# Changing a minibinder against a Gimesia YbjN domain protein

The target was a YbjN domain-containing protein from Gimesia.

Target sequence: MNAMFSFTVKSDAYQSLKNKARLELYDSVDYAPAVISAVCRALYESGAFEFKLCFGDGEDILLPIDCELSIFLEQLPEVISASKNEHVRSFVIHFFEQGFNFDVLVQKKNGLYRVSFDMRDCDHSVHEGYDIEFSHFESMLQEIAQMFVEISLEVFPKLSENQALIQWRSEVGIQNGNSGE

Starting binder: RRVTLRYVFFEAEDQIVERGLDPSVFKEFIERFREFLAEFGIDVPLSYTKEQNERIDEISEEVDDFLEDFFDRFD

Modelled complex:
Amino acid sequence: MNAMFSFTVKSDAYQSLKNKARLELYDSVDYAPAVISAVCRALYESGAFEFKLCFGDGEDILLPIDCELSIFLEQLPEVISASKNEHVRSFVIHFFEQGFNFDVLVQKKNGLYRVSFDMRDCDHSVHEGYDIEFSHFESMLQEIAQMFVEISLEVFPKLSENQALIQWRSEVGIQNGNSGE
Amino acid sequence: RRVTLRYVFFEAEDQIVERGLDPSVFKEFIERFREFLAEFGIDVPLSYTKEQNERIDEISEEVDDFLEDFFDRFD
């Protein structure tokens, strides 16, 4: 399977976050990007996670947890909306922070997504891109979002009550832990 | 170095912690920052938008001044 992005747990070091009420500052924040960024900053500091862009040619680049993972998650409502809208022929996943200035272009055709890369000033290699099935693309998005939510609620249980994050989870289609599957 | 929403929130968080300020100051900061951005015609998005962060970066000097002015009140 060609996963375009990969978010993985590398160790249990993040368990130390459970003893820190570090996100109390964000209890009343009604803006999901701020809350997501704060969680990603905490996850980054734990050193327990890896986020990477996969080019499909055997090369991958590591993306910072506190920046690029946050940017990716913040875009998910729009990416999912564009993916589901039959009138949208293409869309872009943007990265524009410190040292990572690139776009991932996704074009719809005949039940497949054509993925291509505009790596501007962060990678000198040429990557041809590849095709991915709609279902694989959607599963990748859901798996990353679900993993983020599960980890976030495990280490910061009060986030289950944060209205901005609840709204974000609804927009990306993440279950509240009781799905009726 | 780019000045984005993330940069601003991390700087404000750091200032509050370093100065030992009450958590309510962060709520006030967010409200004042939204008002500040509105003066430049920048809406704070409910979700990520590259365009809004590019506009914030274009006024990076003004944003840094805002951060400094806001927190200098507590010296």

Every structure and outcome here came from computational prediction, and none from a laboratory measurement.

## F10L + L46Y + K50V

In the binder's first helix, F10 lay against the target's S37 and R41. Loop residue L46 grazed the target's Y31 to P33, while K50, in the third helix, touched its H94 and F96 and paired with D103.

With these changes, the predicted verdict for binding was impairment. Y46 found new contacts, including the target's A164 and Q167, but salt bridges to its D103 and R41 vanished, the latter from binder D14. Those losses may have outweighed the gain.

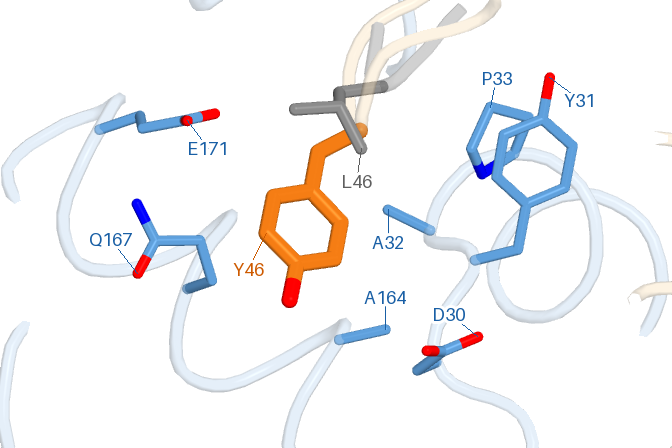
Binder change L46Y near target D30, A32, A164 and Q167, with the old side chain gray, the new one orange and target residues blue. These views use one predicted model apiece and draw its polar contacts as dashes; a bond that most other predictions lack is treated as absent in the text.

## R2Y + K27S + S47D

Binder loop residues R2 and S47 touched the target's F96 and Q98, and its E78, respectively. K27, in the second helix, brushed the target's S28.

The predicted interface was about as good as that of the best design so far, still the starting binder, which stayed. Y2 had no stable partner and D47 sat near the target's like-charged E171, though new packing from binder V17 and L46 perhaps compensated.

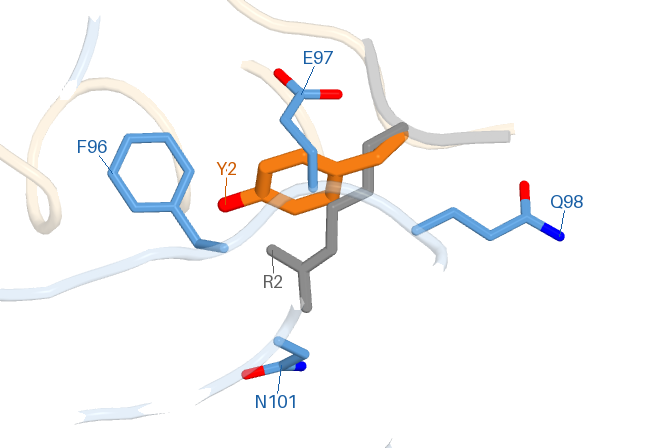
R2Y near target F96, E97 and Q98.

## R6Y + Y48L

R6, in the binder's first helix, formed salt bridges with the target's E74 and E97. Loop residue Y48 rested on the target's I71, E74 and Q75.

This pair probably impaired binding, according to the prediction. Y6 packed broadly but had no charge to offer the glutamates, and L48 left the target's I71 and Q75. Either loss could have mattered.

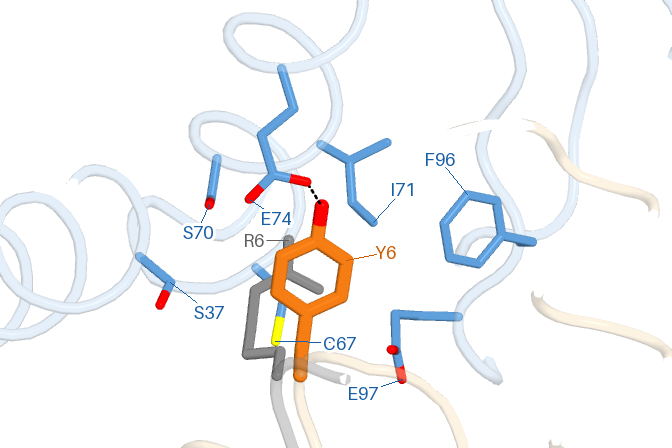
R6Y near target S70, I71, E74 and E97.

## R1E + E13D + R34Y

The binder's R1 skimmed the target's Q98. E13, in the first helix, touched the target's L25, Y26 and R41, and R34, in the second, paired with its D30.

The computed guess was that these changes weakened binding. D13 formed salt bridges with the target's R22 and R41 but no longer packed, and Y34 traded a salt bridge for the target's Y31. Position 13 may have needed reach more than charge.

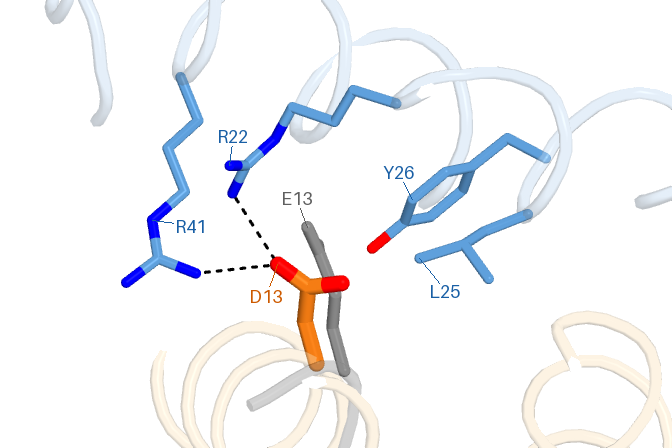
E13D near target R22, L25, Y26 and R41.

## V44L + K50R

Binder loop residue V44 leaned on the target's Y31, and K50 paired with the target's D103.

Versus the best design so far, this mutant was predicted to bind about equally well, and it was not kept. L44 held the same contact. R50 retained the salt bridge and added hydrogen bonds to the target's H94, F95, N101 and F102, so the contacts did not readily explain the tie.

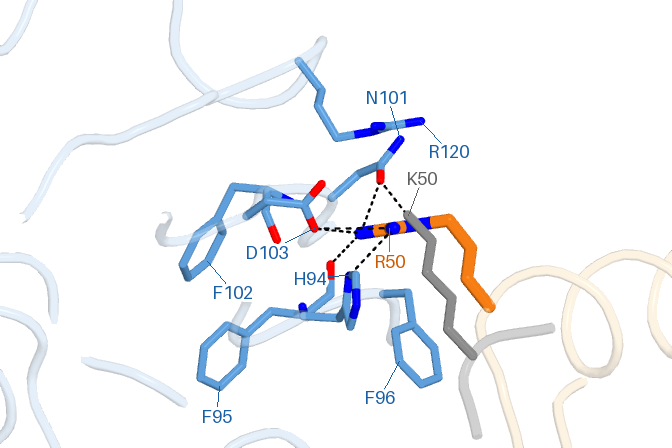
K50R near target H94, F95, N101, F102 and D103.

## R6D + F10M

Binder R6 had bridged the target's E74 and E97, while F10 covered its S37 and R41.

The modelled verdict on binding was impairment. D6 hydrogen-bonded to the target's S37 but brought negative charge near E74, a plausible source of repulsion. M10 touched only the target's R41, which again lost its salt bridge to binder D14.

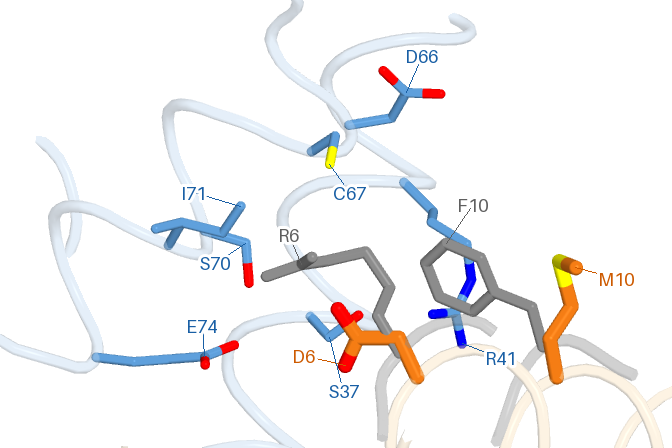
R6D and F10M near target S37, R41 and E74.

## F10Y + E13R + I30R

Binder F10 and E13 both met the target's R41, and I30, in the second helix, touched the target's V29.

The predicted interface was far worse than that of the best design so far. The binder could not be placed reliably, leaving no contacts to interpret. One possibility was repulsion between the new R13 and the target's R41.

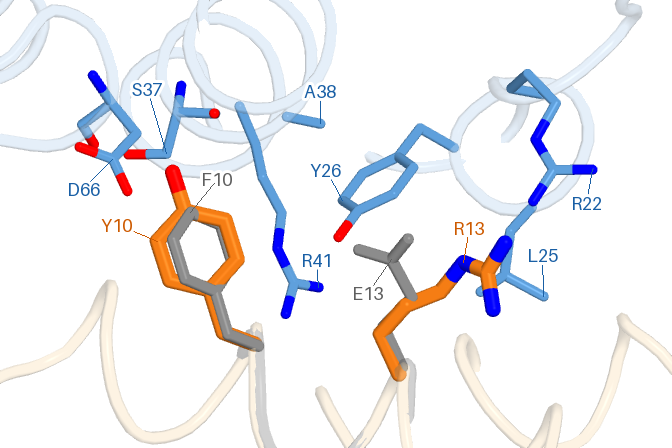
E13R and F10Y near target Y26, S37 and R41, with the mutant laid onto the earlier design's pose.

## R6D + P45M + K50S

Binder R6 and K50 paired with target acids, and the backbone of loop residue P45 hydrogen-bonded to the target's Y31.

In the model, this trio probably impaired binding. D6 again faced the target's E74, M45 lost the backbone bond, and S50 lost the target's D103. Giving up both positive charges seemed a likely cause.

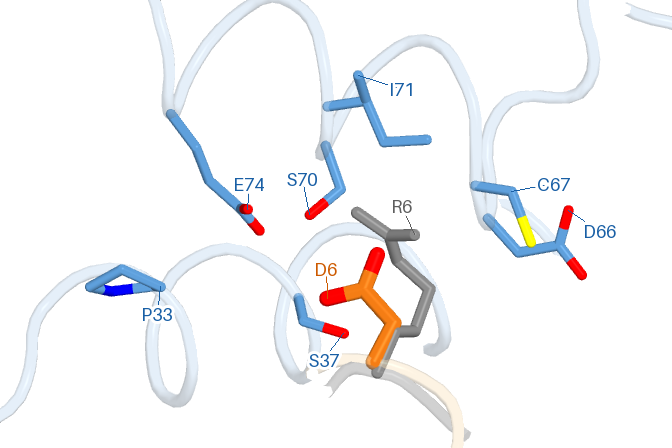
R6D near target S37, S70 and E74.

## F10Y + E13M + K50R

Binder F10 and E13 had flanked the target's R41, with E13 also touching L25 and Y26. K50 had lain against the target's H94, F96 and D103.

The computed guess was that these changes strengthened binding, and this mutant became the best design so far. Y10 hydrogen-bonded to the target's backbone at S37 and D66, M13 packed against its A38, and R50 bonded to its F95, N101 and F102. K50R had earlier tied alongside V44L, so the first-helix changes may have contributed, although none was isolated.

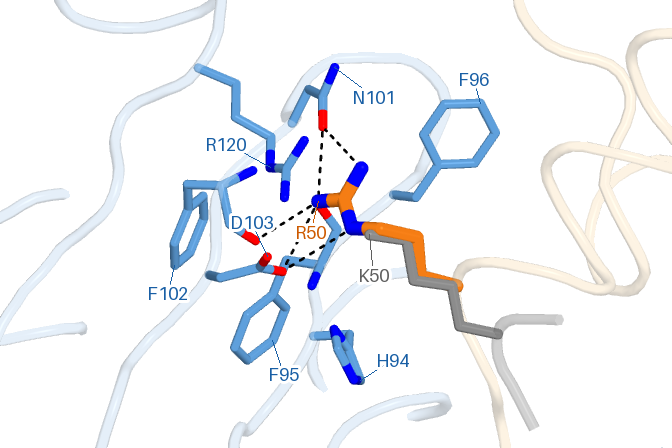
K50R near target F95, N101, F102 and D103.

## D14G + Y48F

Binder D14, in the first helix, paired with the target's R41. Y48 now touched the target's I71, E74, Q75 and H94 and hydrogen-bonded to the backbone of its F96.

Versus the best design so far, predicted binding was far worse. G14 lost the salt bridge, and F48 kept only a backbone bond to the target's E74. The missing hydroxyl may have anchored the ring, and glycine can also destabilize a helix.

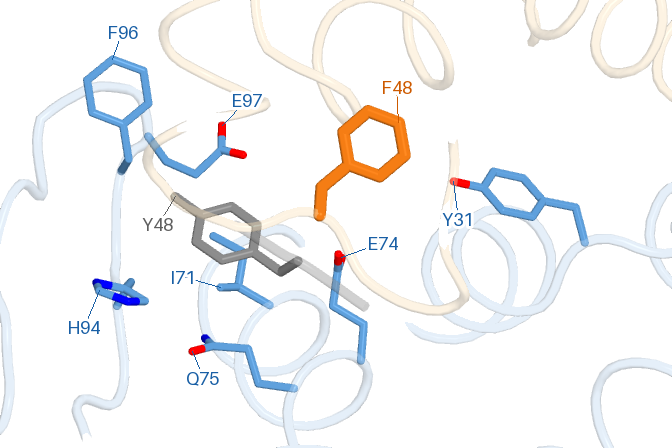
Y48F near target I71, E74, H94 and F96.

## R6M + P23H

Binder R6 contacted the target's S37, C67, I71 and E74. P23, in the second helix, touched the target's E24 and L25.

The predicted verdict for binding was severe impairment. H23 bonded to the target's L25 backbone, but M6 retained only C67, and binder R2 lost several polar contacts. Arginine's length without its charge seemed insufficient, though losing the proline could also have hurt.

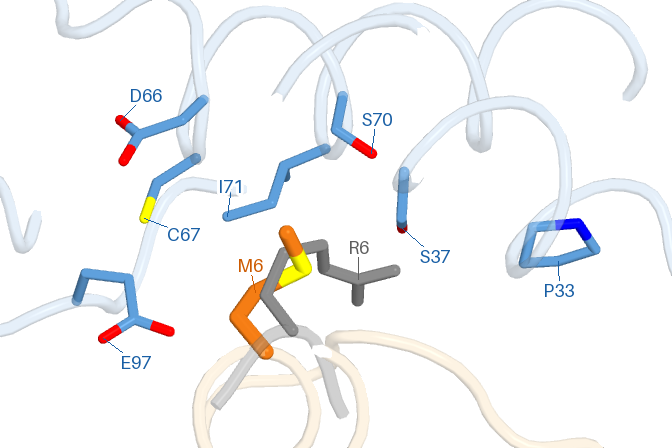
R6M near target S37, C67 and I71.

## F9L + S47R

Binder F9, in the first helix, lay on the target's Y31, P33 and A34, while S47 hydrogen-bonded to its E78.

The predicted interface was better than that of the best design so far, so both changes were carried forward. L9 touched only the target's A34, whereas R47 packed against its E74 and formed a salt bridge with E171. Positive charge plausibly suited this acidic patch.

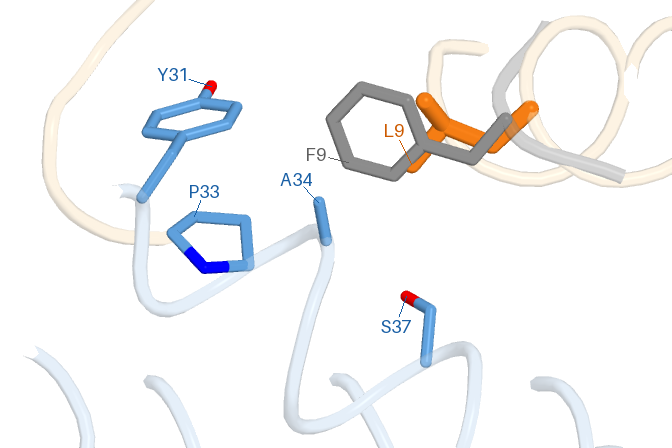
F9L near target Y31, P33 and A34.

## R2V + Y48F

Binder R2 touched the target's F96 to Q98 and paired with its D121. Y48 spanned the target's helix at E74 and strand at F96.

By prediction, this pair probably impaired binding greatly. V2 held only the target's Q98, and F48 made just glancing contacts. This second large drop with Y48F pointed toward the hydroxyl, although both times another change came along.

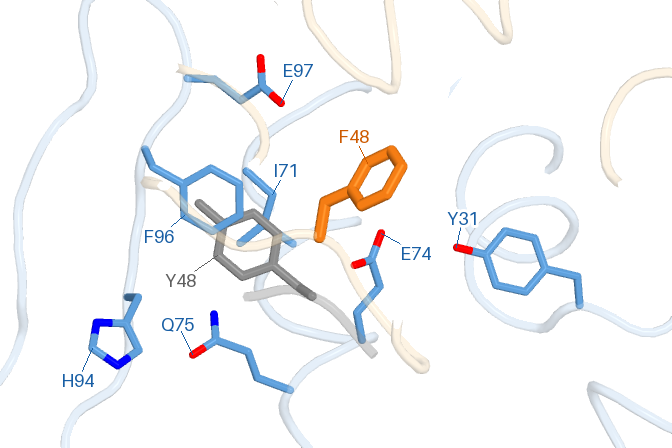
Y48F near target Y31, E74 and F96.

## I16V + S24E + V44L

Binder I16 and S24, in the first and second helices, had no stable target partners. V44 touched the target's Y31.

The model's guess was that these changes strengthened binding, and all three were kept. V16 grazed the target's Y26, E24 stayed free and L44 remained on the target's Y31. Binder M13 and K27 gained hydrogen bonds to the target's Y26 and S28, suggesting a subtle reseating that the changed residues' own contacts did not explain.

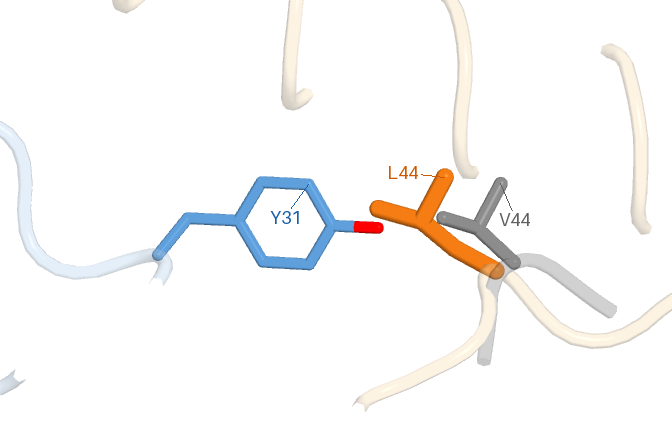
V44L beside target Y31.

## Y7F + F26Y + R50E

Binder Y7, in the first helix, brushed the target's Q98, and F26, in the second, covered its Y26, V29 and A34. R50 held its network around the target's D103.

Versus the best design so far, this mutant was expected to bind far worse. F7 lost contact, Y26 left the target's A34, and E50 kept only the target's F96. Reversing the charge beside the target's D103 was the likeliest explanation.

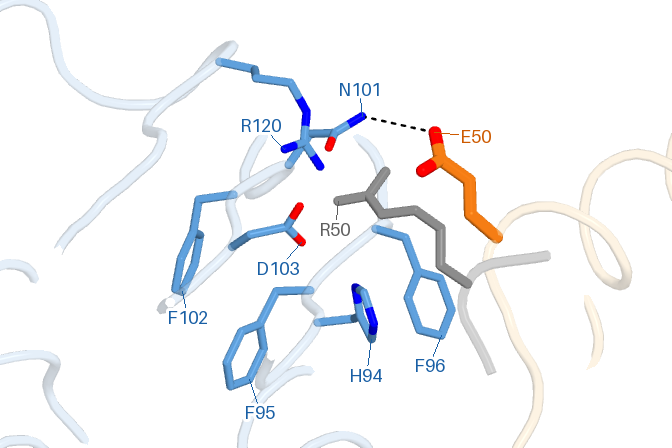
R50E near target F96, N101, D103 and R120.

## V16L + K27D + P45M

Binder V16 grazed the target's Y26, K27 held its S28 and V29, and P45 bonded to its Y31.

The computed verdict on binding was severe impairment. L16 reached the target's L25 and M45 kept the backbone bond, but D27 scarcely met the target's loop. An acid near the target's D30, or a floppier binder loop, might have contributed; the contacts alone hardly explained so large a drop.

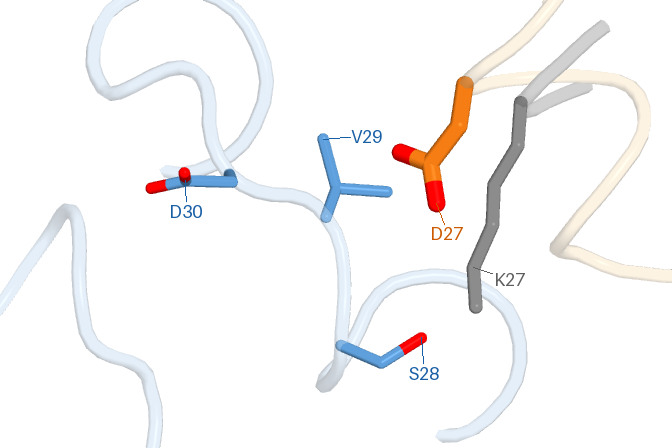
K27D near target S28, V29 and D30.

## R1F + T4S + R6I

Binder R1 skimmed the target's Q98, loop residue T4 touched its F96 and E97, and R6 paired with E97.

The modelled interface was far worse than that of the best design so far. F1 had no stable partner, S4 kept its hydrogen bond but lost its packing, and I6 touched only the target's C67. Binder R2 also shed contacts, suggesting that this whole end had loosened.

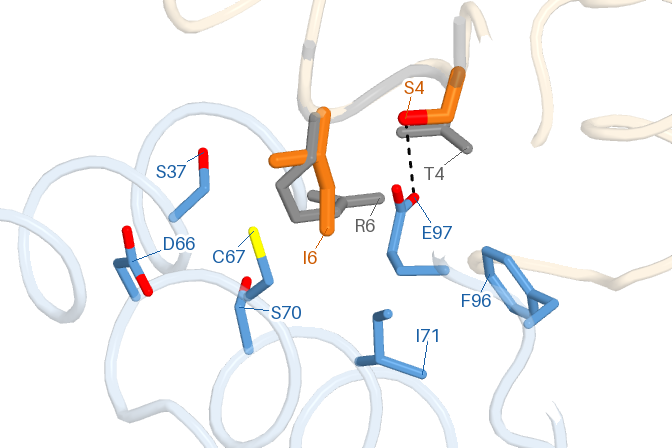
R6I and T4S near target C67, F96 and E97.

## R2Y + L5K + F26L

Binder R2 gripped the target's F96 to F100 region and D121. L5, in the first helix, brushed the target's Y31 and P33, and F26 covered its Y26, V29 and A34.

These changes probably impaired binding, the prediction suggested. Y2 packed widely and K5 paired with the target's E74, but the salt bridge to D121 disappeared and L26 missed the target's A34. Binder M13 and K27 also lost hydrogen bonds, so the losses perhaps outweighed the gains.

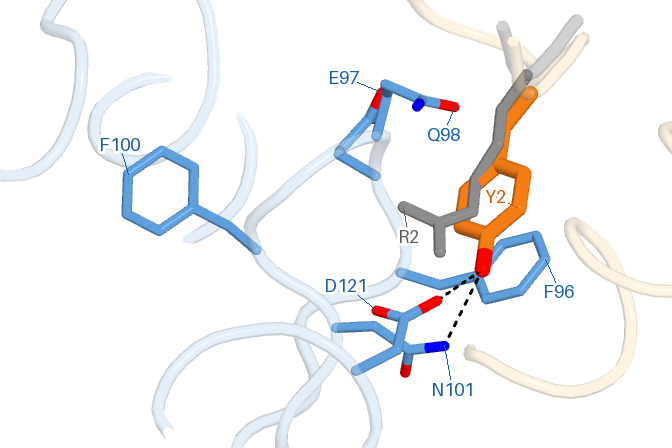
R2Y near target F96, Q98, N101 and D121.

## The best design and what the target favored

The best design carried F9L + F10Y + E13M + I16V + S24E + V44L + S47R + K50R. It had a confidently modelled interface and was predicted to bind far better than the starting binder.

Final binder: RRVTLRYVLYEAMDQVVERGLDPEVFKEFIERFREFLAEFGIDLPLRYTREQNERIDEISEEVDDFLEDFFDRFD

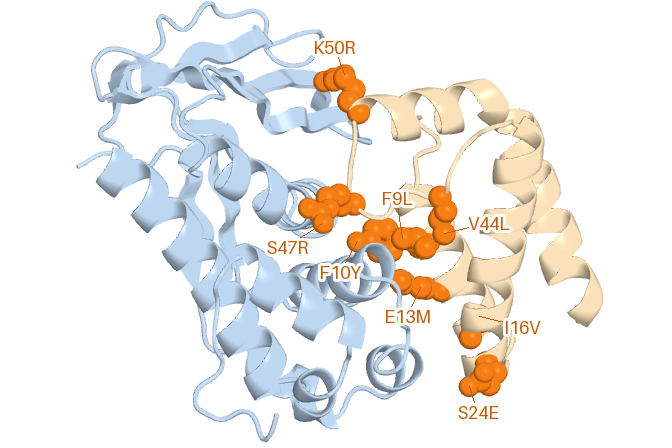
The final complex, with the target pale blue, the binder pale orange and side chains that differ from the start as orange spheres.

Since changes always came in groups, the lessons for single positions remained inferences. The predictions favored long, positive side chains facing the target's acids: binder R6 toward E74 or E97, R47 toward E171, and R50 toward D103. Binder R2 reached the target's D121, though its replacement was tolerated early on.

They also favored tyrosines at binder positions 10 and 48, where a ring could pack while its hydroxyl reached the target's backbone. Nonpolar L9, M13, F26 and L44 suited the target's surface from Y26 to A38, with binder D14 pairing with the target's R41 and K27 holding its S28.

The things to avoid, by these predictions, were replacing binder R6 or Y48, even with phenylalanine at 48, removing the positive charge at 50 and, more tentatively, placing arginine at 13 or an acid at 27.